Minibinder design against ribosome maturation factor RimM

The target is ribosome maturation factor RimM.

Target sequence: MTADRPVTLAAIAGAHGVRGEVRLKLFGEGAETLRAFSVFDAGDRKLTLKSVRPANQGAVAAFVEIADRSAAEALRGTLLTVPRSALPPLGPGEYYHHDLIGLPCVSTEGAPVGHVAAVDNFGAGDILEIEKPDGKRFMVPMTVTAVPTWDAETVTVNAAFIE

Starting binder sequence: GYTLEDLEEIIRELEEVLREIRRYARKVYHRFRDDEDFIKRLRIAENFYRMIRKFVKAYREDPESRDEIFRYLKNTLKEFKKFLKFLEEEER

Backbone model:
Amino acid sequence: MTADRPVTLAAIAGAHGVRGEVRLKLFGEGAETLRAFSVFDAGDRKLTLKSVRPANQGAVAAFVEIADRSAAEALRGTLLTVPRSALPPLGPGEYYHHDLIGLPCVSTEGAPVGHVAAVDNFGAGDILEIEKPDGKRFMVPMTVTAVPTWDAETVTVNAAFIE
Amino acid sequence: GYTLEDLEEIIRELEEVLREIRRYARKVYHRFRDDEDFIKRLRIAENFYRMIRKFVKAYREDPESRDEIFRYLKNTLKEFKKFLKFLEEEER
């Protein structure tokens, strides 16, 4: 079972102004991605996003629970996280690496093959490293030809690519 | 679309680059044995020798897969050439 791990989206860098806004250091995509989430975990508490806008080297945000500069400054260094399960749905053909690791693999002919031991990337796309029951491993490219389907429970591998 | 001749040409290039990667990597391996990126790249290159025959079979038997396979091989060749250039520079 994979735990629903927090994903850090930003860190509060300090107060902005006197009305409770905070400066954010962003850990990935820009300020707009924060608008997709209404509530963030901030240590032991939750913060509800009122607004966010881009700023030099980050963003400026207002939260319902933060009303003045003193409250904003007290949060300096706090990480804003969301559960991984709250991330946007994946597009077609997309996946997270940790979702694949450990999954059983079956062939397109229905035979069990092994499990995904690792996901590597060398610059030309992801490669699955599959471990067979005897402990030997082989690699398949994460392409539609070699891996026609996968879901939360299994990865299907084209029999032609199995060693 | 891509032809069988296109495949044959890129396979020849891949095999040459992989042969050179193996040759140069053996000379510098001791210097990079603890470098995770180096070991990953070498492991992928060595395993790719075994994948070539599978790609050829799929390409011949499934014409609808040809565009995907050819583009994947072309991108792979580009990345292997970068790795070979690195190895050549470090061997000097």

All structures and binding effects described here are predicted by computation, and none has been measured.

The first mutant puts Phe55Ala and Glu68Arg into the starting binder, which is the template until a better design replaces it. Predicted affinity falls sharply, and no reliable complex emerges. In the template, Phe55 lies against target Pro141 and Phe161, while Glu68 hydrogen bonds to the backbone of target Val144 and Thr145 and to the Thr145 side chain. Alanine gives up the ring and arginine replaces an acceptor with a donor, so either could be responsible.

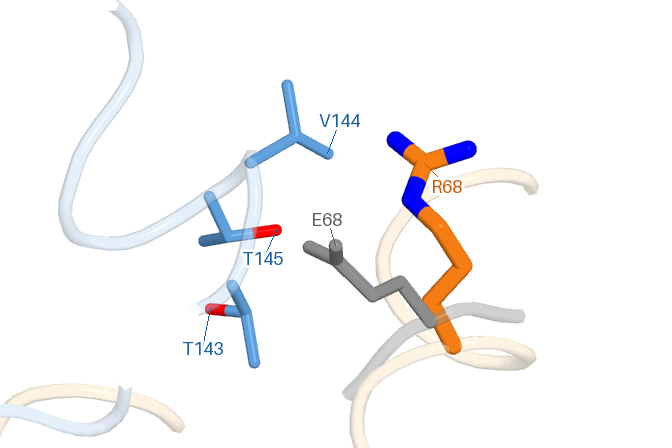
Glu68Arg near target Thr143, Val144 and Thr145, with the old side chain gray, the new one orange and target residues blue. Only one of the repeated predictions is pictured each time, with dashes for its possible hydrogen bonds; the text follows the consensus of the predictions, so the two can differ.

Ile44Thr with Thr76Leu is predicted to be harmful. On binder helix 2, Ile44 meets target Phe122, Ile127 and Met139, and the smaller, more polar threonine loses Ile127, probably weakening this hydrophobic cluster. Leu76 rests on target Ala124, which threonine only grazes. Binder Lys54 also loses its salt bridge to target Glu163.

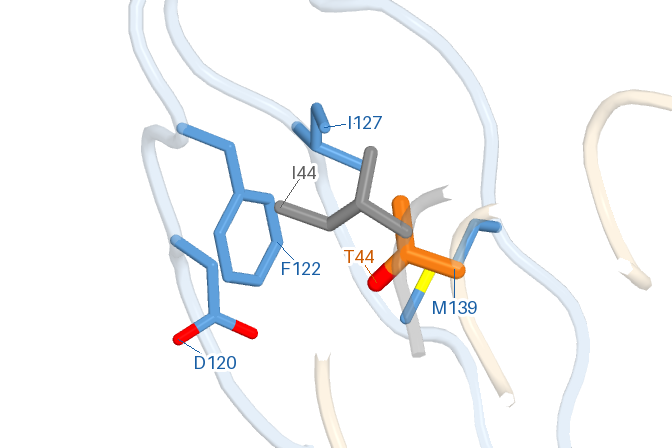
Ile44Thr with target Asp120, Phe122, Ile127 and Met139.

With Ile69Lys and Phe80Tyr, both on helix 3, predicted affinity falls steeply. Ile69 only brushes target Thr145, and Phe80 sits against target Phe122. A charge or hydroxyl may be costly in a partly buried spot, but the mutant cannot be placed reliably enough to tell.

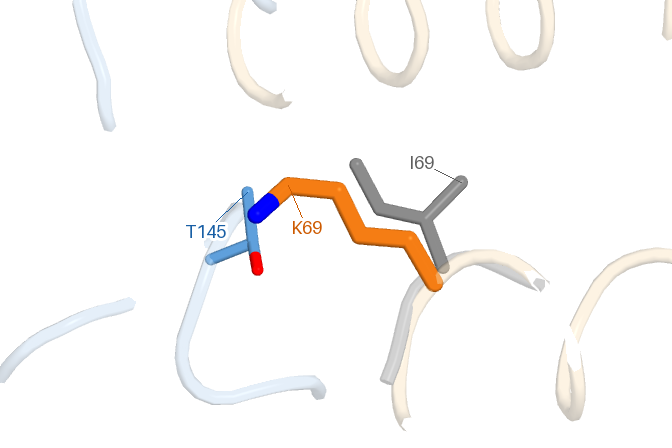
Ile69Lys near target Thr145, overlaid on the template's pose.

The pair Met51Gln and Glu68Leu is predicted to be very harmful, leaving the binding mode uncertain. Glutamine brings a polar amide to where Met51 touches the nonpolar target Met139. Leucine cannot make the side-chain hydrogen bonds of Glu68 to the target's Val144–Thr145 loop.

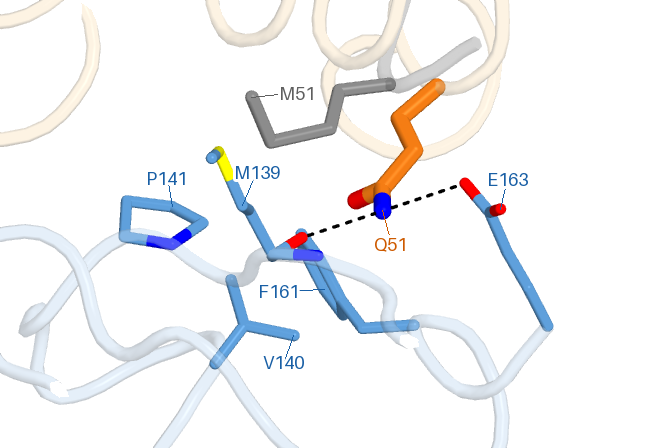
Met51Gln with target Met139, Pro141 and Phe161.

Tyr72Arg plus Thr76Leu brings a large fall in predicted affinity, with no dependable model of the complex. Tyr72 covers target Pro141 and Thr143, and a flexible, charged arginine is probably a poor substitute for its ring. Leu76, beside target Phe122 and Ala124, may also contribute, although the earlier mutant carrying it keeps a defined interface.

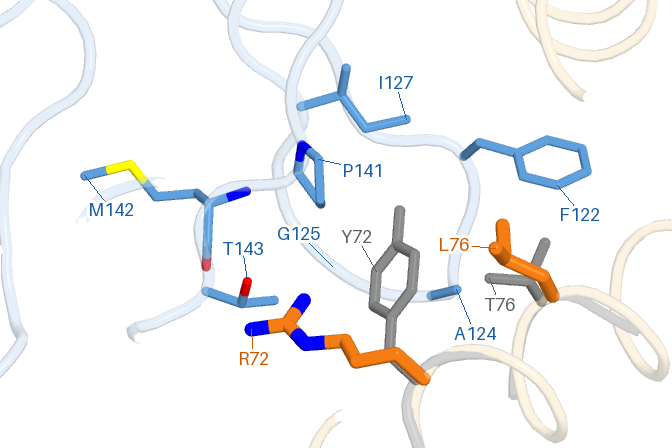
Tyr72Arg and Thr76Leu near target Phe122, Ala124, Pro141 and Thr143, overlaid on the template's pose.

Predicted affinity falls with Arg43Gln and Glu68Met. Arg43 forms salt bridges with target Asp120 and Glu129 and touches Met139, whereas the neutral Gln43 has no lasting partner, though binder Lys40 picks up Glu129. Met68 lies along target Thr143 and Thr145 without hydrogen bonding. Both mutations thus give up polar interactions.

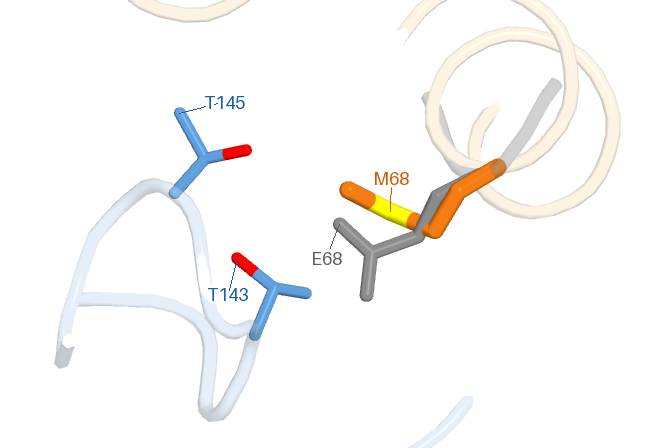
Glu68Met with target Thr143 and Thr145, the template overlaid on the mutant's pose.

Together, Lys40Ser, Ile44His, Ala58Arg and Glu68Asp are predicted to be harmful. Ser40 moves from target Asp120 to Phe122, His44 loses target Met139, and Arg58 trades target Phe161 for Thr145. Binder Lys54 loses its hold on Phe161 too. Asp68 has less surface contact than glutamate but keeps the loop hydrogen bonds, so the cost may lie with the other mutations.

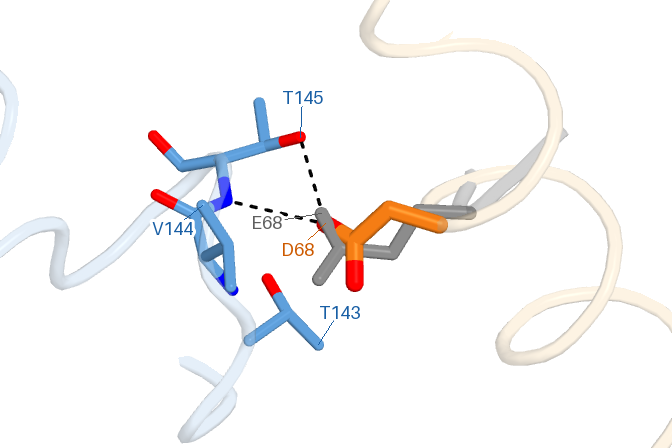
Glu68Asp with target Thr143, Val144 and Thr145.

The mutant with Asn47Leu and Glu68Gln also falls in predicted affinity. Leu47 adds target Ile127 to the existing Met139 contact, but Gln68 keeps only the hydrogen bond to the target Val144 backbone, losing those to Thr145. Binder Lys54 no longer bonds to the target Phe161 backbone. The added hydrophobic contact apparently does not offset these losses.

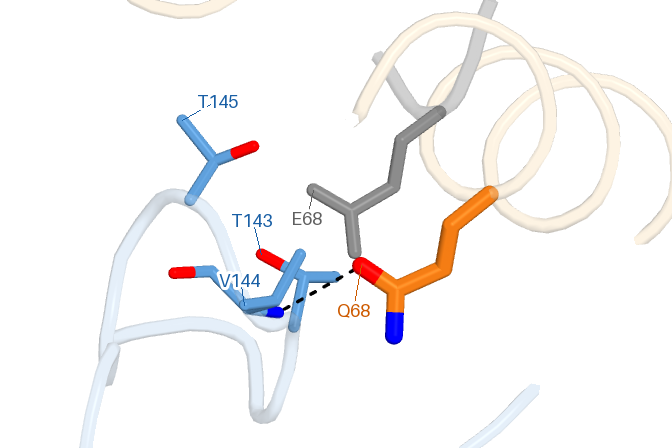
Glu68Gln with target Thr143, Val144 and Thr145.

Glu15Arg on helix 1 and Lys78Arg on helix 3 are predicted to be harmless, with no clear gain. Neither position engages the target consistently before or after, which probably explains why even a charge reversal is tolerated. The template stays.

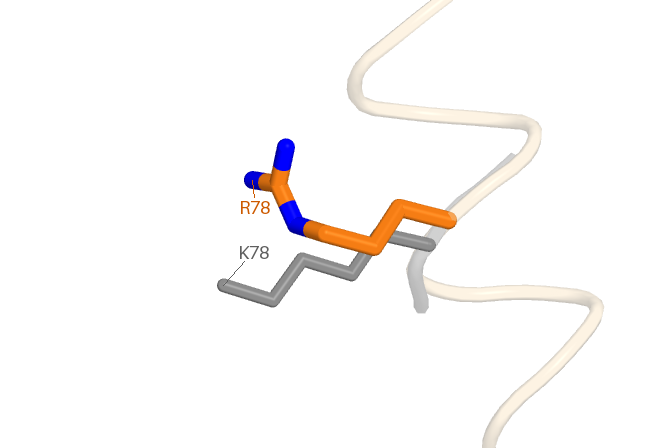
Lys78Arg, with no target residue near enough to show.

Combining Met51Asn with Glu68Phe makes predicted affinity fall heavily, and the binder has no trustworthy placement. Asparagine is short and polar for a site facing target Met139, and phenylalanine offers the target's Val144–Thr145 backbone a bulky ring in place of an acceptor.

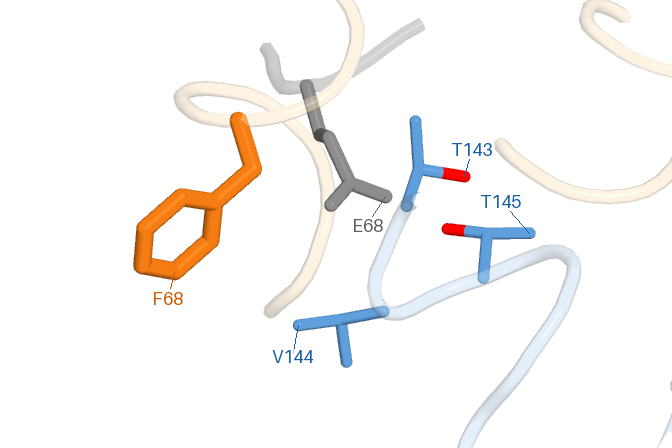
Glu68Phe near target Thr143, Val144 and Thr145.

Arg43Gln, Ala58Trp, Ile69Leu and Glu79Asp are predicted to be strongly harmful as a set. Without a reliable complex, the causes are guesses. Gln43 cannot form the two salt bridges, tryptophan may crowd target Phe161, and Asp79 may be too short to follow Glu79 along target Phe122, Gly123 and Ala124. Leu69 is a milder swap near target Thr145.

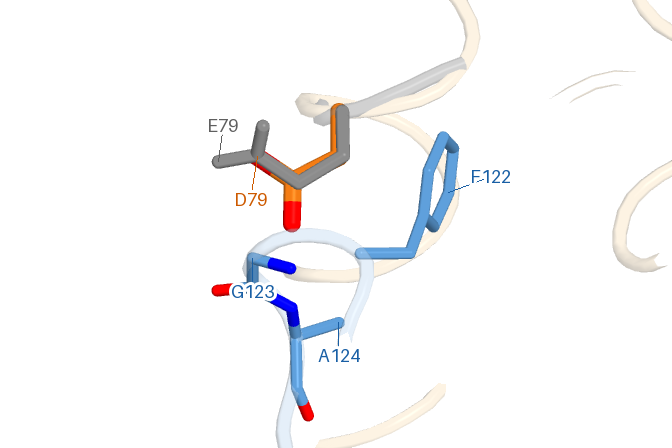
Glu79Asp near target Phe122, Gly123 and Ala124, overlaid on the template's pose.

With Lys40Ile and Thr76Ser, predicted affinity rises, and this mutant becomes the template. Lys40 touches target Asp120 without forming a salt bridge, so its charge may be dispensable, and isoleucine keeps the contact. Ser76 settles against target Phe122, which threonine only skims, perhaps because a smaller residue lets the loop approach. Neither mutation can be credited alone.

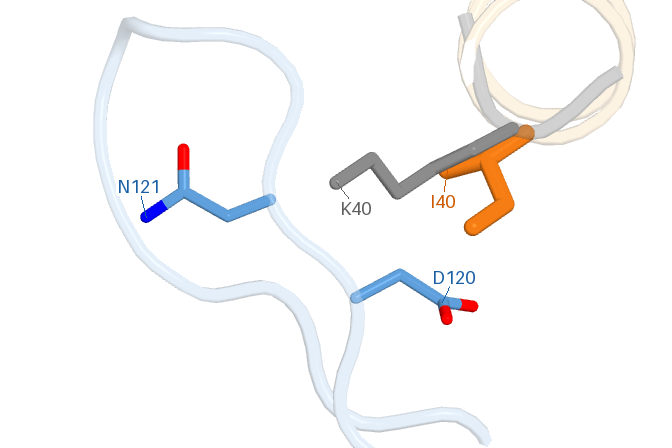
Lys40Ile with target Asp120 and Asn121, the previous template overlaid on the mutant's pose.

Ser65Met with Asn75Glu is predicted to be harmless but no improvement, and is not kept. Met65 touches target Thr145 as serine does. Glu75 makes firmer contact with target Ala124, while binder Ala58 loses target Phe161, so the small changes may cancel.

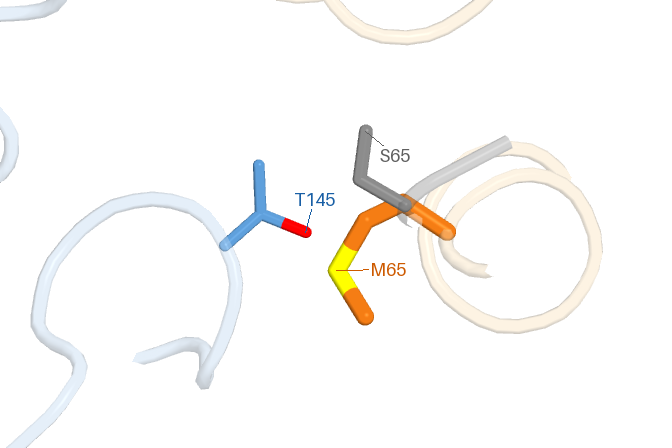
Ser65Met with target Thr145.

Predicted affinity is about level after Ile69Ser and Phe80His, so the template is unchanged. Ser69 remains at the fringe of target Thr145, and His80 keeps a ring against target Phe122. Binder Lys57 gains target Ala160, while Arg43 loses its salt bridge to target Asp120. Since these polar residues are tolerated, polarity alone is unlikely to explain the earlier result with Lys69 and Tyr80; their size or the lysine's charge may matter.

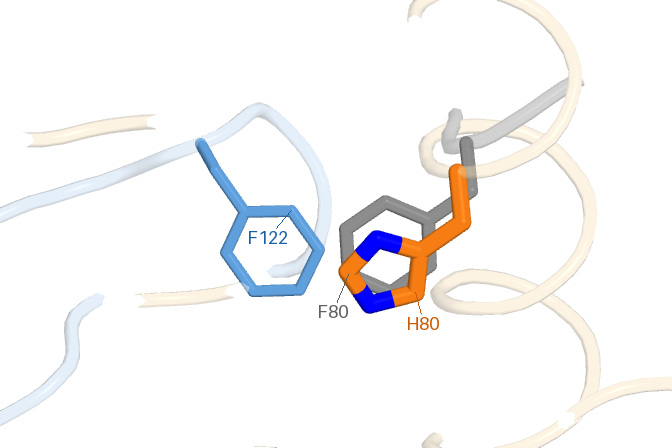
Phe80His with target Phe122.

Met51Ile and Glu68Asp are together predicted to be helpful, and both enter the template. Position 51 stays hydrophobic but shifts from target Ile127 and Met139 to Pro141. Asp68 lets go of target Thr143 and Val144 yet keeps its hydrogen bonds to the Thr145 backbone and side chain, which suggests that these matter most. Binder Phe48, Phe55 and Lys57 gain contacts with target Phe122, Thr145 and Ala160, respectively. Asp68 also appears in an earlier harmful combination, so its own share is uncertain.

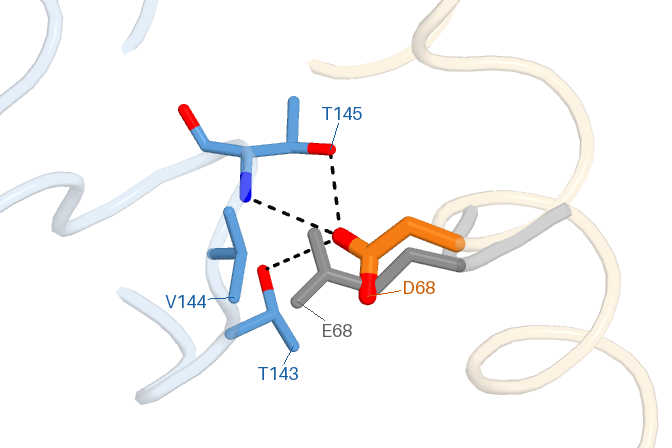
Glu68Asp with target Thr143, Val144 and Thr145, the previous template overlaid on the mutant's pose.

Introducing Ile44Val, Ser65Leu, Asp68Glu and Tyr72Phe makes predicted affinity fall. Val44 loses target Ile127, as Thr44 does. Leu65 keeps target Thr145, Glu68 regains its wider loop contacts, and Phe72 exchanges target Ala124 for Phe122 while staying on Pro141 and Thr143. Binder Lys57 and Glu79 lose target Ala160 and Phe122, respectively. With gains and losses mixed, the contacts give no clear cause.

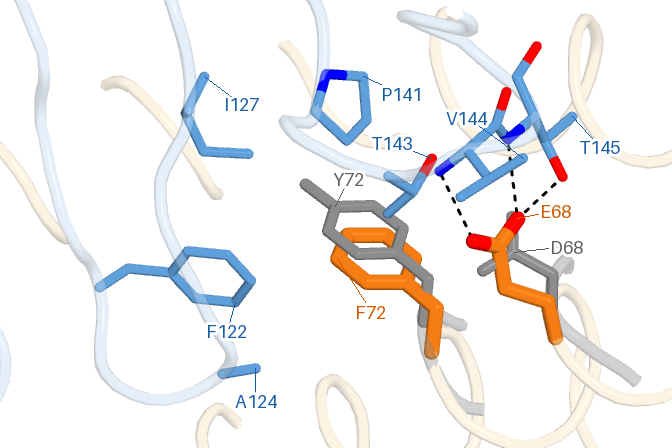
Tyr72Phe and Asp68Glu with target Phe122, Pro141, Thr143, Val144 and Thr145.

For Phe55Tyr, Ser65Met, Asn75Glu and Lys81Arg, predicted affinity rises, and all four are kept. Tyr55 preserves the ring contacts with target Pro141, Thr145 and Phe161 and adds a hydrogen bond to Thr143. Met65 now reaches target Val144 as well as Thr145, Glu75 only grazes target Ala124, and position 81 stays out of the interface. As the mutations at 65 and 75 make little difference on an earlier template, the new hydroxyl is the likeliest contributor, though it is not tested alone.

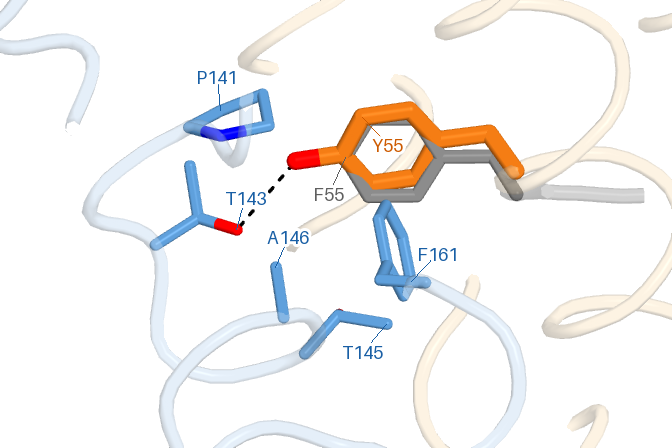
Phe55Tyr with target Pro141, Thr143, Thr145 and Phe161.

This last mutant is the best design overall, with a confidently modelled interface and predicted affinity far above the start. It carries Lys40Ile, Met51Ile, Phe55Tyr, Ser65Met, Glu68Asp, Asn75Glu, Thr76Ser and Lys81Arg.

Final binder sequence: GYTLEDLEEIIRELEEVLREIRRYARKVYHRFRDDEDFIIRLRIAENFYRIIRKYVKAYREDPEMRDDIFRYLKESLKEFRKFLKFLEEEER

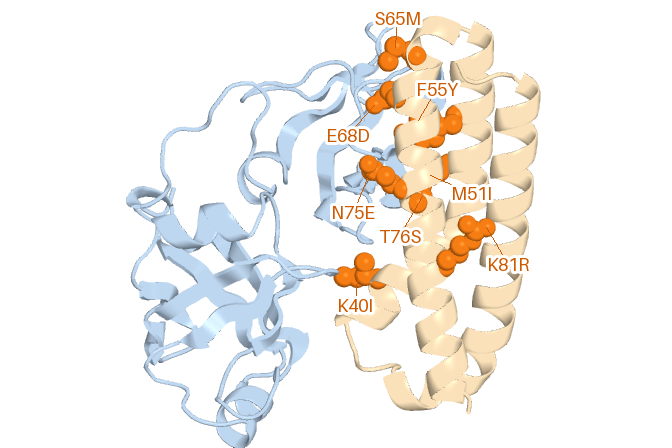
The final complex, with the target pale blue, the binder pale orange and side chains that differ from the start as orange spheres.

Since every mutant changes several residues, the preferences at single positions are inferences. The predictions favor a binder whose helices 2 and 3 cover the target's hydrophobic surface. That means isoleucine at 44 against target Phe122, Ile127 and Met139, a nonpolar residue at 51 near Pro141, and aromatic rings at 55 and 72 around Pro141, with Tyr55 also meeting Phe161 and bonding to Thr143. Positions 58 and 76 appear to suit small residues, 80 suits phenylalanine or histidine against target Phe122, and 40 accepts isoleucine.

Around this core, the predictions favor aspartate or glutamate at 68, hydrogen bonded to target Thr145. The best design also keeps Arg43 paired with target Asp120 and Glu129, and Arg50 and Lys54 paired with target Glu163. The changes to avoid are those that remove the acid at 68 or the charge at 43, shrink 44, put an amide at 51, drop the ring at 55 or 72, or add bulk at 58 or 76.